Side-Chain Swaps in a Minibinder for GreAB

The surface this binder covers is largely made of loops and a stretch of helix, with aromatic and aliphatic side chains lying among charged ones. It belongs to transcription elongation factor GreAB from unclassified Elusimicrobiota, and the sequence may represent just one domain. The 68-residue minibinder meets it with two helices.

Target: MSRAFIKEDGPGNDDLPERPLSPEPNYVTPRGLAMLRERARELAALRQELKKASDDPLAAGKLKETERDLRYASARVESALLVDNAGRDASDVLFGAVVEARDADGAVHRFSIVGQDEADAASDRLSWTSPLARALFGSKAGDTVVWPREEGERTLEIVKVSYPPNT

Starting binder: QYFSQEMIDEILALIREYKKEIRDLRKKAKEGKDKEEAAKELEETGLDYFIAAQILLYMQQQRSKQAQ

In silico complex, binder last:
């Protein structure tokens, strides 16, 4: 790739956007809190390694990104509000629930309701603030909920609600 | 602050009542002659539901904190 297609990566990239902090309460699962703490540790270690090469423009740019991400992770650890429902014998969808739901095509989805930093669409981990998590919250097995999607609403039938233990 | 299981169950019962109302209002907002009024009530009831859900989440967070 030519130099003309690469953004300036040098030490002068001082306007790197700060990662916004959500105004919502920072509820986390036990797994989510552990992951945030591990992420902060990893970023702190990476920062130290990048400081050793701070005269390299590529490392200086990565250092700024690492420090931005470390500020975010640290703030999220500090503001974390643990909600531990692991192993709970409850039938209602609450924070930390694993929800098995069947869509109209017969496909079974397994959603987890988790904190904002734990969200991951690839593993069906839903932020508790998302429209789908809101639609699921308070439901029981046998209930039907509307999955609010940009492509159009879909119906989900709740098959099972569970709270796996922390093992 | 400590919240009993009875208090949590009362909020859960309230949440279930709001979800029932939301289902009824969604039907009215799609079918009824008063679509715009039902849609406004749906937004209001949806907010009430969300507030109740956040209260429940707060209560559970407080119980988790006290169990530590």
């Amino acid at each position: 790739m030519s130099r003309a297609f690469i953004k300036e990566d040098g030490p002068g990239n001082d306007d790197l956007p700060e990662r916004p902090l959500s105004p919502e309460p920072n509820y986390v699962t036990p797994r989510g809190l552990a992951m945030l703490r591990e992420r902060a540790r990893e970023l702190a270690a990476l920062r130290q390694e990048l400081k050793k090469a701070s005269d390299d423009p590529l490392a200086a740019g990565k250092l700024k990104e690492t420090e931005r991400d470390l500020r975010y992770a640290s703030a999220r650890v500090e503001s974390a509000l643990l909600v531990d429902n692991a192993g709970r014998d409850a039938s209602d969808v609450l924070f930390g629930a694993v929800v098995e739901a069947r869509d109209a095509d017969g496909a079974v989805h397994r959603f987890s309701i988790v904190g904002q930093d734990e969200a991951d669409a690839a593993s069906d981990r839903l932020s508790w603030t998302s429209p789908l998590a809101r639609a699921l919250f308070g439901s029981k097995a046998g209930d039907t909920v509307v999955w609010p999607r940009e492509e159009g609403e879909r119906t989900l039938e709740i098959v099972k609600v569970s709270y796996p233990p922390n093992t | 602050q400590y919240f009993s299981q009875e208090m949590i169950d009362e909020i859960l019962a309230l949440i279930r009542e709001y979800k029932k109302e939301i289902r009824d209002l969604r039907k009215k907002a799609k079918e009824g002659k008063d679509k715009e009024e039902a849609a406004k009530e749906l937004e209001e009831t949806g907010l009430d539901y969300f507030i109740a859900a956040q209260i429940l989440l707060y209560m559970q967070q407080q119980r988790s904190k006290q169990a530590q």

All structures and outcomes here are computed, and none is measured at the bench. Each mutant is compared with the baseline, the best design so far, and every swap is in the binder.

Problem: Is binding predicted to survive R16N+L56E+Y58W intact?

Solution: No, it weakens, and the mutant cannot be placed reliably on the target. In the baseline, the binder's R16 on helix 1 forms a salt bridge with target D92, while on helix 2, L56 rests against target F137 and Y58 grazes target Y27. Losing the charge pair or putting an acid beside an aromatic ring could each be costly.

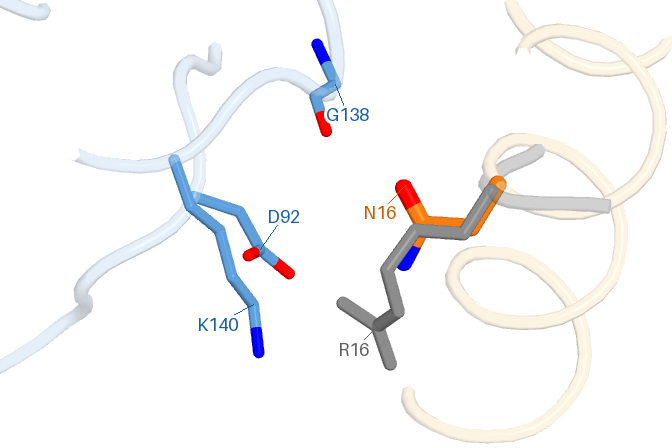
R16N near target D92, G138 and K140, with the old side chain gray, the new one orange and target residues blue. Here and below, any dashes link polar atoms that lie close in one sampled model; the description keeps to bonds found in a majority of the models.

Problem: Is the Q5N+R16M+R63D mutant a weaker or stronger predicted partner?

Solution: Weaker, it appears, with no dependable bound structure. The binder's Q5 hydrogen bonds to target R88, which a shorter asparagine may not reach, and methionine cannot keep the salt bridge of R16. R63D removes a positive charge near R88, which looks helpful on paper, but its own effect is hidden among the others.

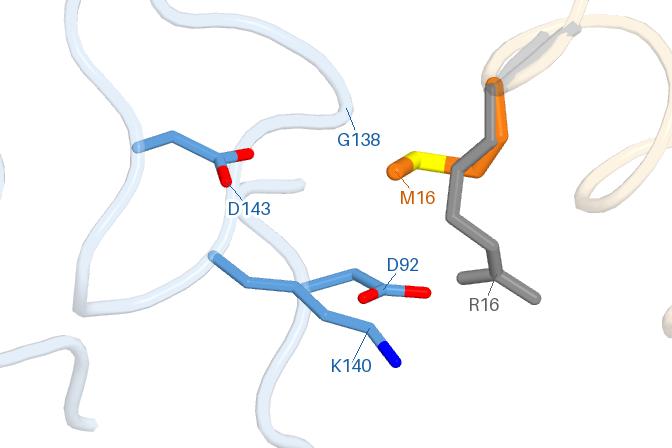
R16M near target D92, K140 and D143.

Problem: What is the impact of A53M on predicted binding strength?

Solution: It increases. Alanine on helix 2 touches only target F137, whereas methionine also reaches W128 and R134. A long, flexible, nonpolar side chain probably fills space left empty between them. The gain comes even though the binder's Q5 loses its hydrogen bond, and A53M enters the baseline.

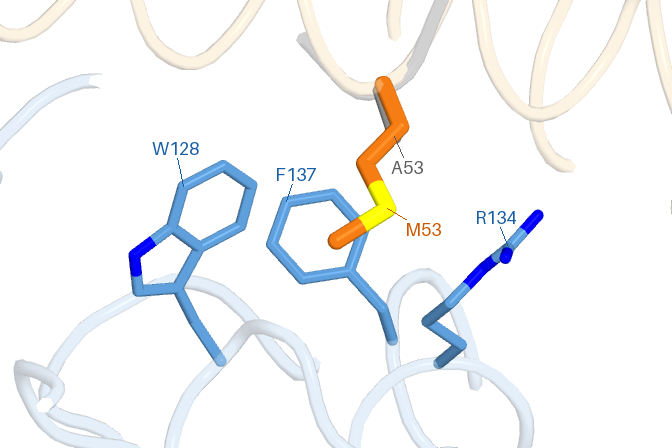
A53M with target W128, R134 and F137.

Problem: Does R26M+K30L+L57V do anything to predicted binding?

Solution: Yes, it weakens it greatly, leaving the binder's position uncertain. Its R26 and K30 both form salt bridges with target E153, which neither replacement can do. L57 sits against target Y27, F95, W128 and F137, where valine may be too short. Either loss could explain the drop.

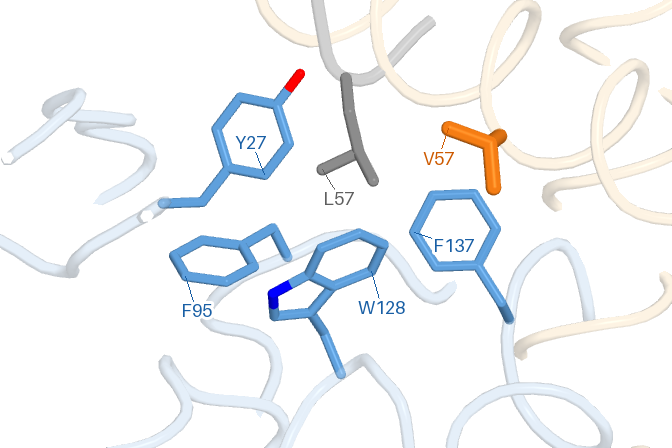
L57V with target Y27, F95, W128 and F137.

Problem: Is binding predicted to survive R23Q+Q54V intact?

Solution: Yes, essentially intact. The binder's position 23 only brushes the target strand around T144, as arginine or glutamine. Valine at 54 leans on target W128 just as glutamine does, suggesting that this contact needs no amide. With nothing gained, the baseline stays.

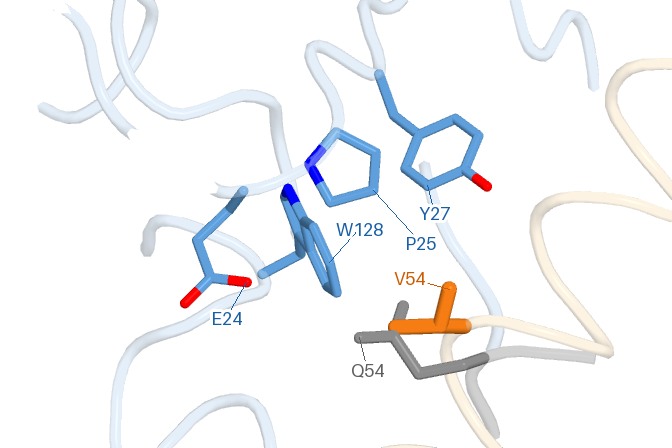
Q54V near target E24, Y27 and W128.

Problem: Is the R16A+F50R+L57Y mutant a weaker or stronger predicted partner?

Solution: Much weaker, it appears, and no trustworthy complex emerges. The binder's F50 lies along target R134, so arginine there would bring like charges together. Tyrosine may crowd the aromatic patch that holds L57, and R16A gives up the salt bridge to target D92. The blame cannot be divided.

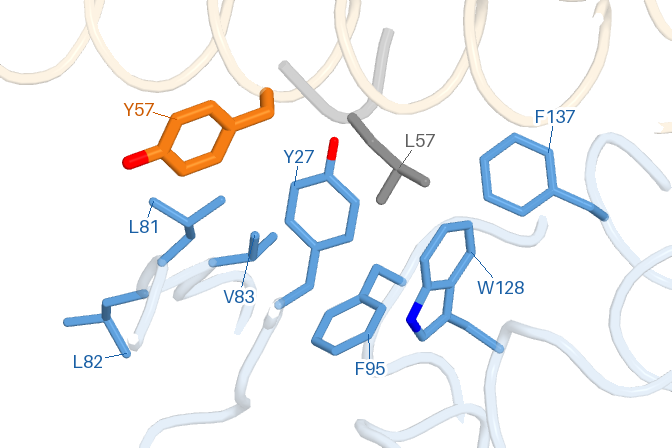
L57Y with target Y27, F95, W128 and F137.

Problem: What is the impact of K19Q+K30R on predicted binding strength?

Solution: It falls sharply, and the binding arrangement is unresolved. The binder's K19 hydrogen bonds to target S139 and to the backbone of A135 and F137, at the end of a helix. Such carbonyl-rich spots suit a lysine's positive tip, which glutamine lacks. Since K30R keeps the charge facing target E153, K19Q is the likelier cause, though it is not tested alone.

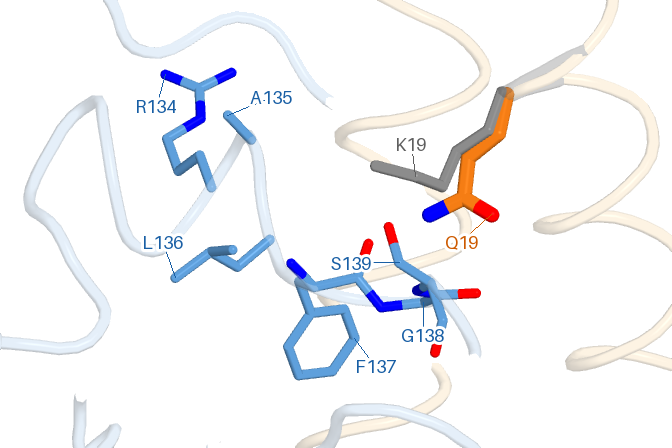
K19Q near target A135, F137 and S139.

Problem: Does Q60S+Q61W do anything to predicted binding?

Solution: Not really. Serine at 60 drops the hydrogen bond to target N85, and tryptophan at 61 keeps contact with target Y27 and L81 but leaves V83. Meanwhile, the binder's L56 picks up target L94. These changes may be minor or may cancel, and neither swap is kept.

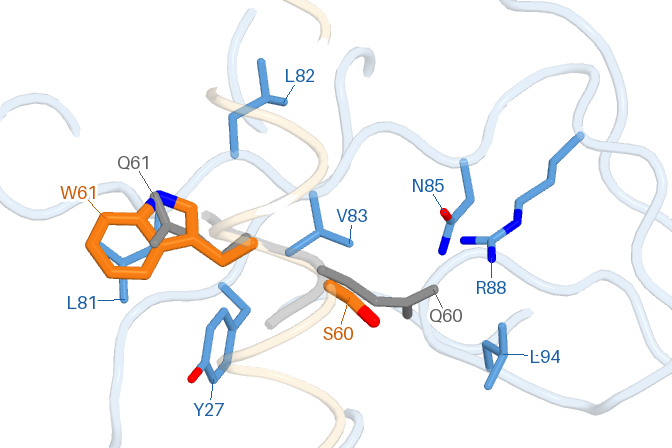
Q61W+Q60S near target Y27, L81, V83 and N85.

Problem: Is binding predicted to survive L56V+Y58F+Q61A intact?

Solution: Yes, and it improves. Valine at 56 still meets target F137. Residue 58, which only skims target Y27 as tyrosine, now makes a backbone hydrogen bond with it. Alanine at 61 keeps Y27 but gives up L81 and V83, and the binder's L12 gains contact with target L94. Smaller side chains may let helix 2 settle more comfortably, but no single swap can claim the credit. All three join the baseline.

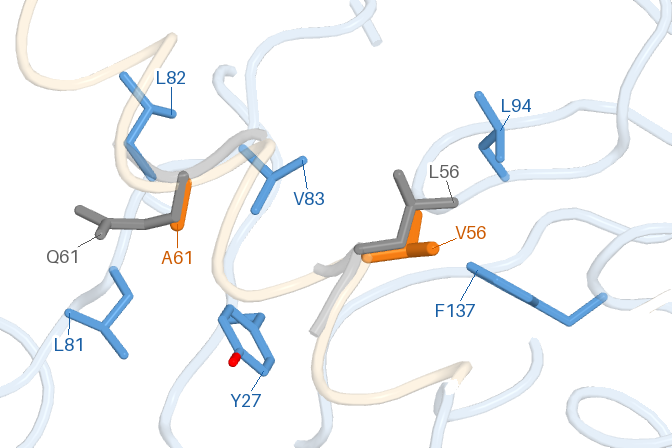
Q61A+L56V near target Y27, V83 and F137.

Problem: Is the L12F mutant a weaker or stronger predicted partner?

Solution: Weaker, it appears. Leucine on helix 1 nestles against target D92 and L94, while phenylalanine keeps L94 and trades D92 for G138. The binder's Q60 also exchanges its hydrogen bond to target N85 for contact with L94. The rigid ring seems to fit this spot less well, disturbing helix 2 too.

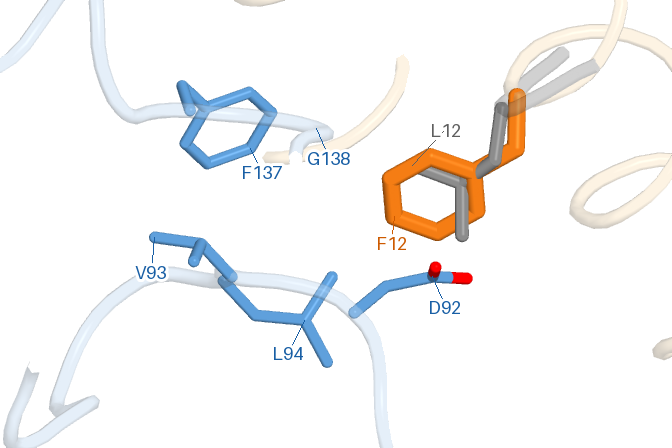
L12F with target D92, L94 and G138.

Problem: What is the impact of Q54K+Q60N+S64A on predicted binding strength?

Solution: It decreases. Lysine at 54 stays on target W128 and adds a salt bridge to E24, and asparagine at 60 keeps the hydrogen bond to N85. Alanine at 64, however, loses serine's hydrogen bond to the target D84 backbone and its contact with L82 and V83. That is the most visible cost, and the new salt bridge is not enough to rescue the mutant.

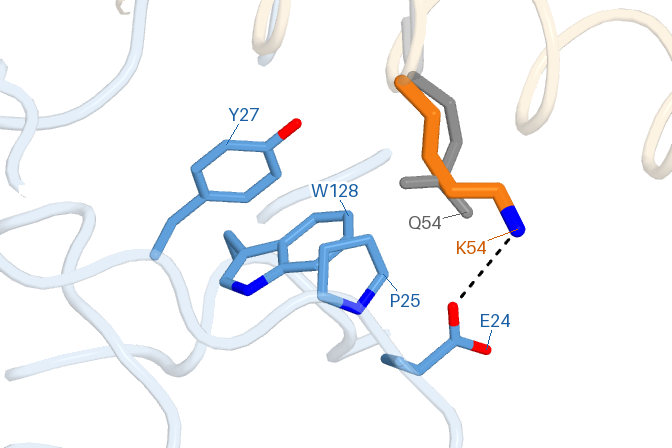
Q54K near target E24 and W128.

Problem: Does Y49Q+L57I do anything to predicted binding?

Solution: Yes, it strengthens it. Glutamine at 49 keeps tyrosine's hydrogen bond to the target R134 backbone but loses the one to F137. Isoleucine at 57 touches the same aromatic residues as leucine. Elsewhere, the binder's F50 gains target T129 and F58 loses its backbone bond. The contacts do not readily explain the gain, though isoleucine's shape may fit better. Both swaps are carried forward.

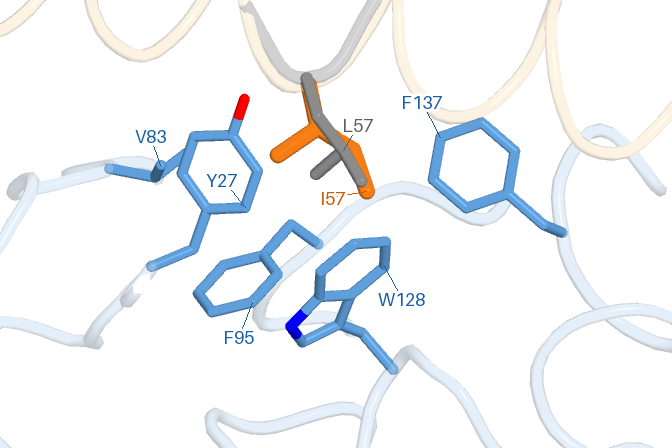
L57I with target Y27, F95, W128 and F137.

Problem: Is binding predicted to survive M53S+A61N+Q66R intact?

Solution: No, it weakens severely, and the binder finds no convincing placement. Small, polar serine cannot span target W128, R134 and F137 as M53 does. A61N puts an amide against target Y27, while the binder's Q66 has no consistent contact to lose. Given the earlier gain from methionine alone, M53S is the leading suspect.

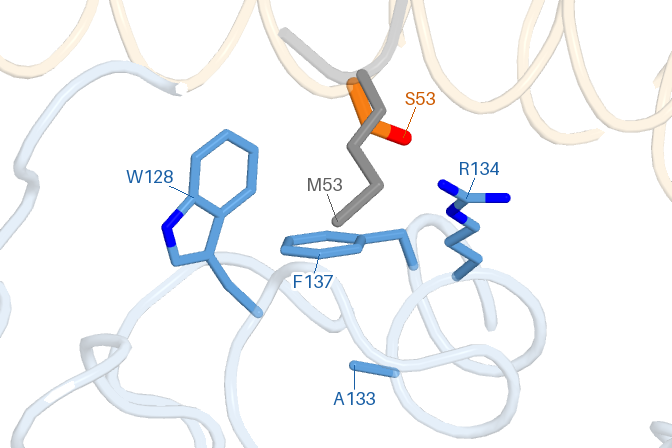
M53S with target W128, R134 and F137.

Problem: Is the Q60N+R63M+S64T mutant a weaker or stronger predicted partner?

Solution: Far weaker, it appears, and the binder shifts on the target. Residue 60 now hydrogen bonds to target Y27 in place of N85, and threonine at 64 loses serine's hold on the D84 backbone. Methionine at 63 finds target Y27, L81 and V83, but the binder's Q5 and Q49 lose hydrogen bonds and F50 leaves target W128. The new contacts seem a poor exchange for the original fit.

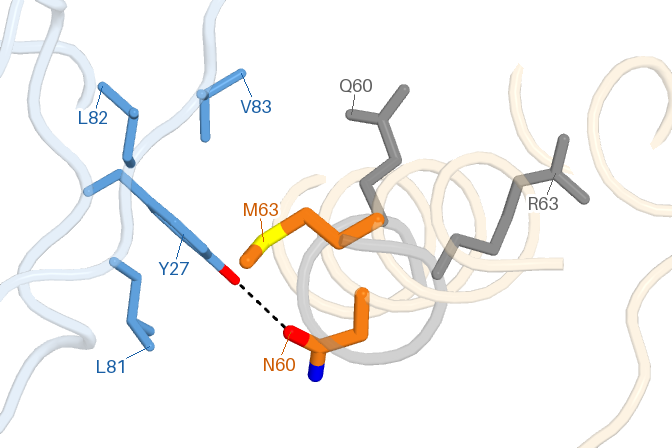
Q60N+R63M near target Y27, L81 and V83.

Problem: What is the impact of Q54H+Q60N+S64T on predicted binding strength?

Solution: It drops steeply, with another shift in position. Histidine at 54 has no lasting contact with target W128, which the binder's I55 now touches. Again residue 60 turns to target Y27 and residue 64 comes away. Both shifted mutants share Q60N+S64T, and Q60N earlier kept its bond to target N85. Threonine's extra methyl group may therefore be the trouble, alone or together with the shorter residue 60.

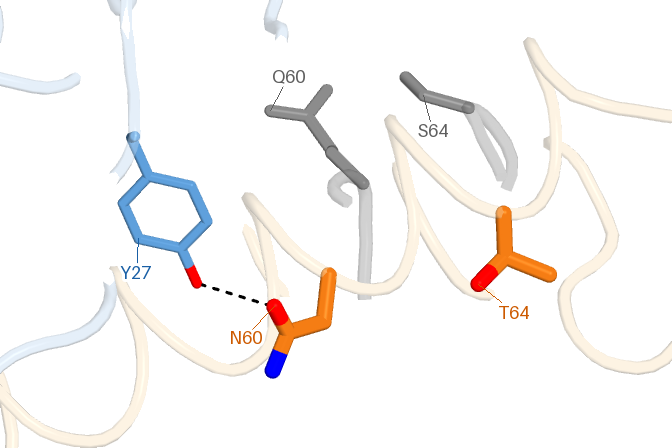
Q60N+S64T near target Y27.

Problem: Does L12R+G46R+I57K do anything to predicted binding?

Solution: Yes, it weakens it drastically, and no credible bound arrangement remains. Lysine at 57 would carry a charge into the patch of target Y27, F95, W128 and F137, and arginine at 12 would put another beside target L94. Taking charges out of water is costly, so either may be responsible. The binder's G46 has no regular target contact, leaving that swap hard to judge.

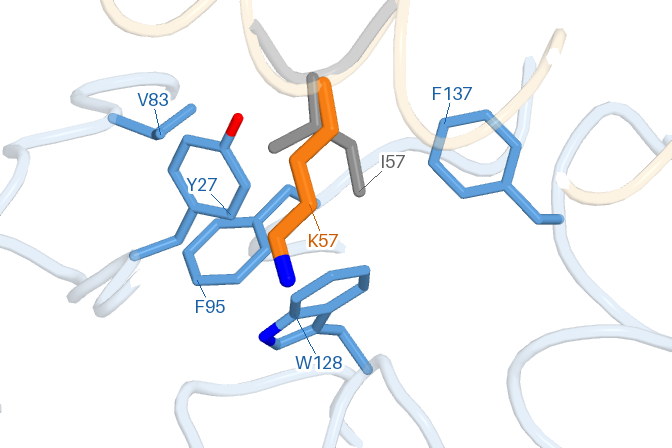
I57K with target Y27, F95, W128 and F137.

Problem: Is binding predicted to survive R16M intact?

Solution: Yes, about unchanged, so the baseline stays. In this baseline, the binder's R16 rests against target K140 without a salt bridge to D92. Methionine lies against target G138 and S139 instead, and the binder's K19 gains contact with A135. The charge seems dispensable here. This hints that the other swaps hurt the earlier R16M mutant, although its background differed.

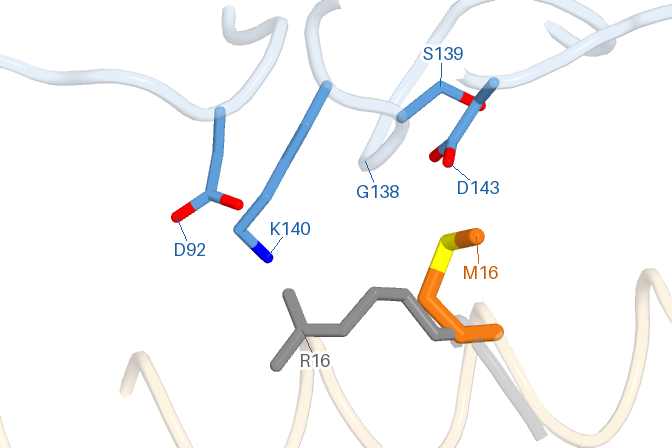
R16M near target G138, S139 and K140.

The best design overall carries Y49Q+A53M+L56V+L57I+Y58F+Q61A, all on helix 2. It is predicted to bind far better than the starting binder, and its interface is modelled with confidence.

Final binder: QYFSQEMIDEILALIREYKKEIRDLRKKAKEGKDKEEAAKELEETGLDQFIAMQIVIFMQAQRSKQAQ

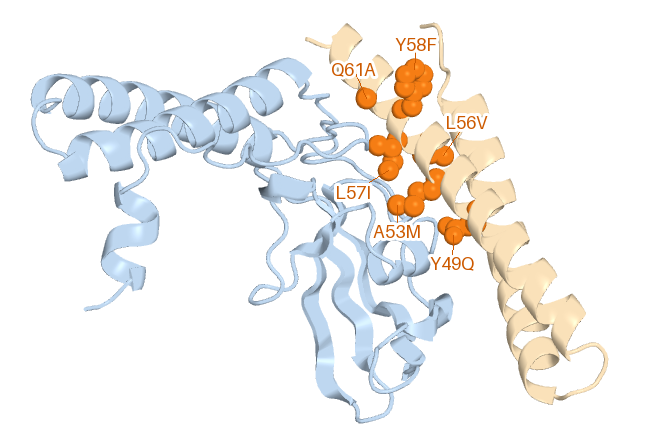
The whole final complex, with the target pale blue, the binder pale orange and side chains that differ from the start as orange spheres.

On this target, the predictions favor a nonpolar center against Y27, F95, W128 and F137. The binder supplies it with methionine at 53 and isoleucine or leucine at 57, flanked by F50 and V56. At binder position 12, leucine is preferred to phenylalanine beside target L94.

Around that center, the favored designs keep lysine at 19 for the backbone near target A135 to F137, positive residues at 26 and 30 for target E153, and serine at 64 for the target D84 backbone. These preferences come from combined swaps and are less certain. In the final design, Q5, Q49 and Q60 add hydrogen bonds to target R88, R134 and N85, while binder positions 16, 23, 54 and 61 tolerate some variety.

The predictions argue against charged or small polar side chains in the center, valine or tyrosine at 57, and asparagine at 60 paired with threonine at 64. They favor a close fit on the aromatic patch with the surrounding polar contacts kept in place.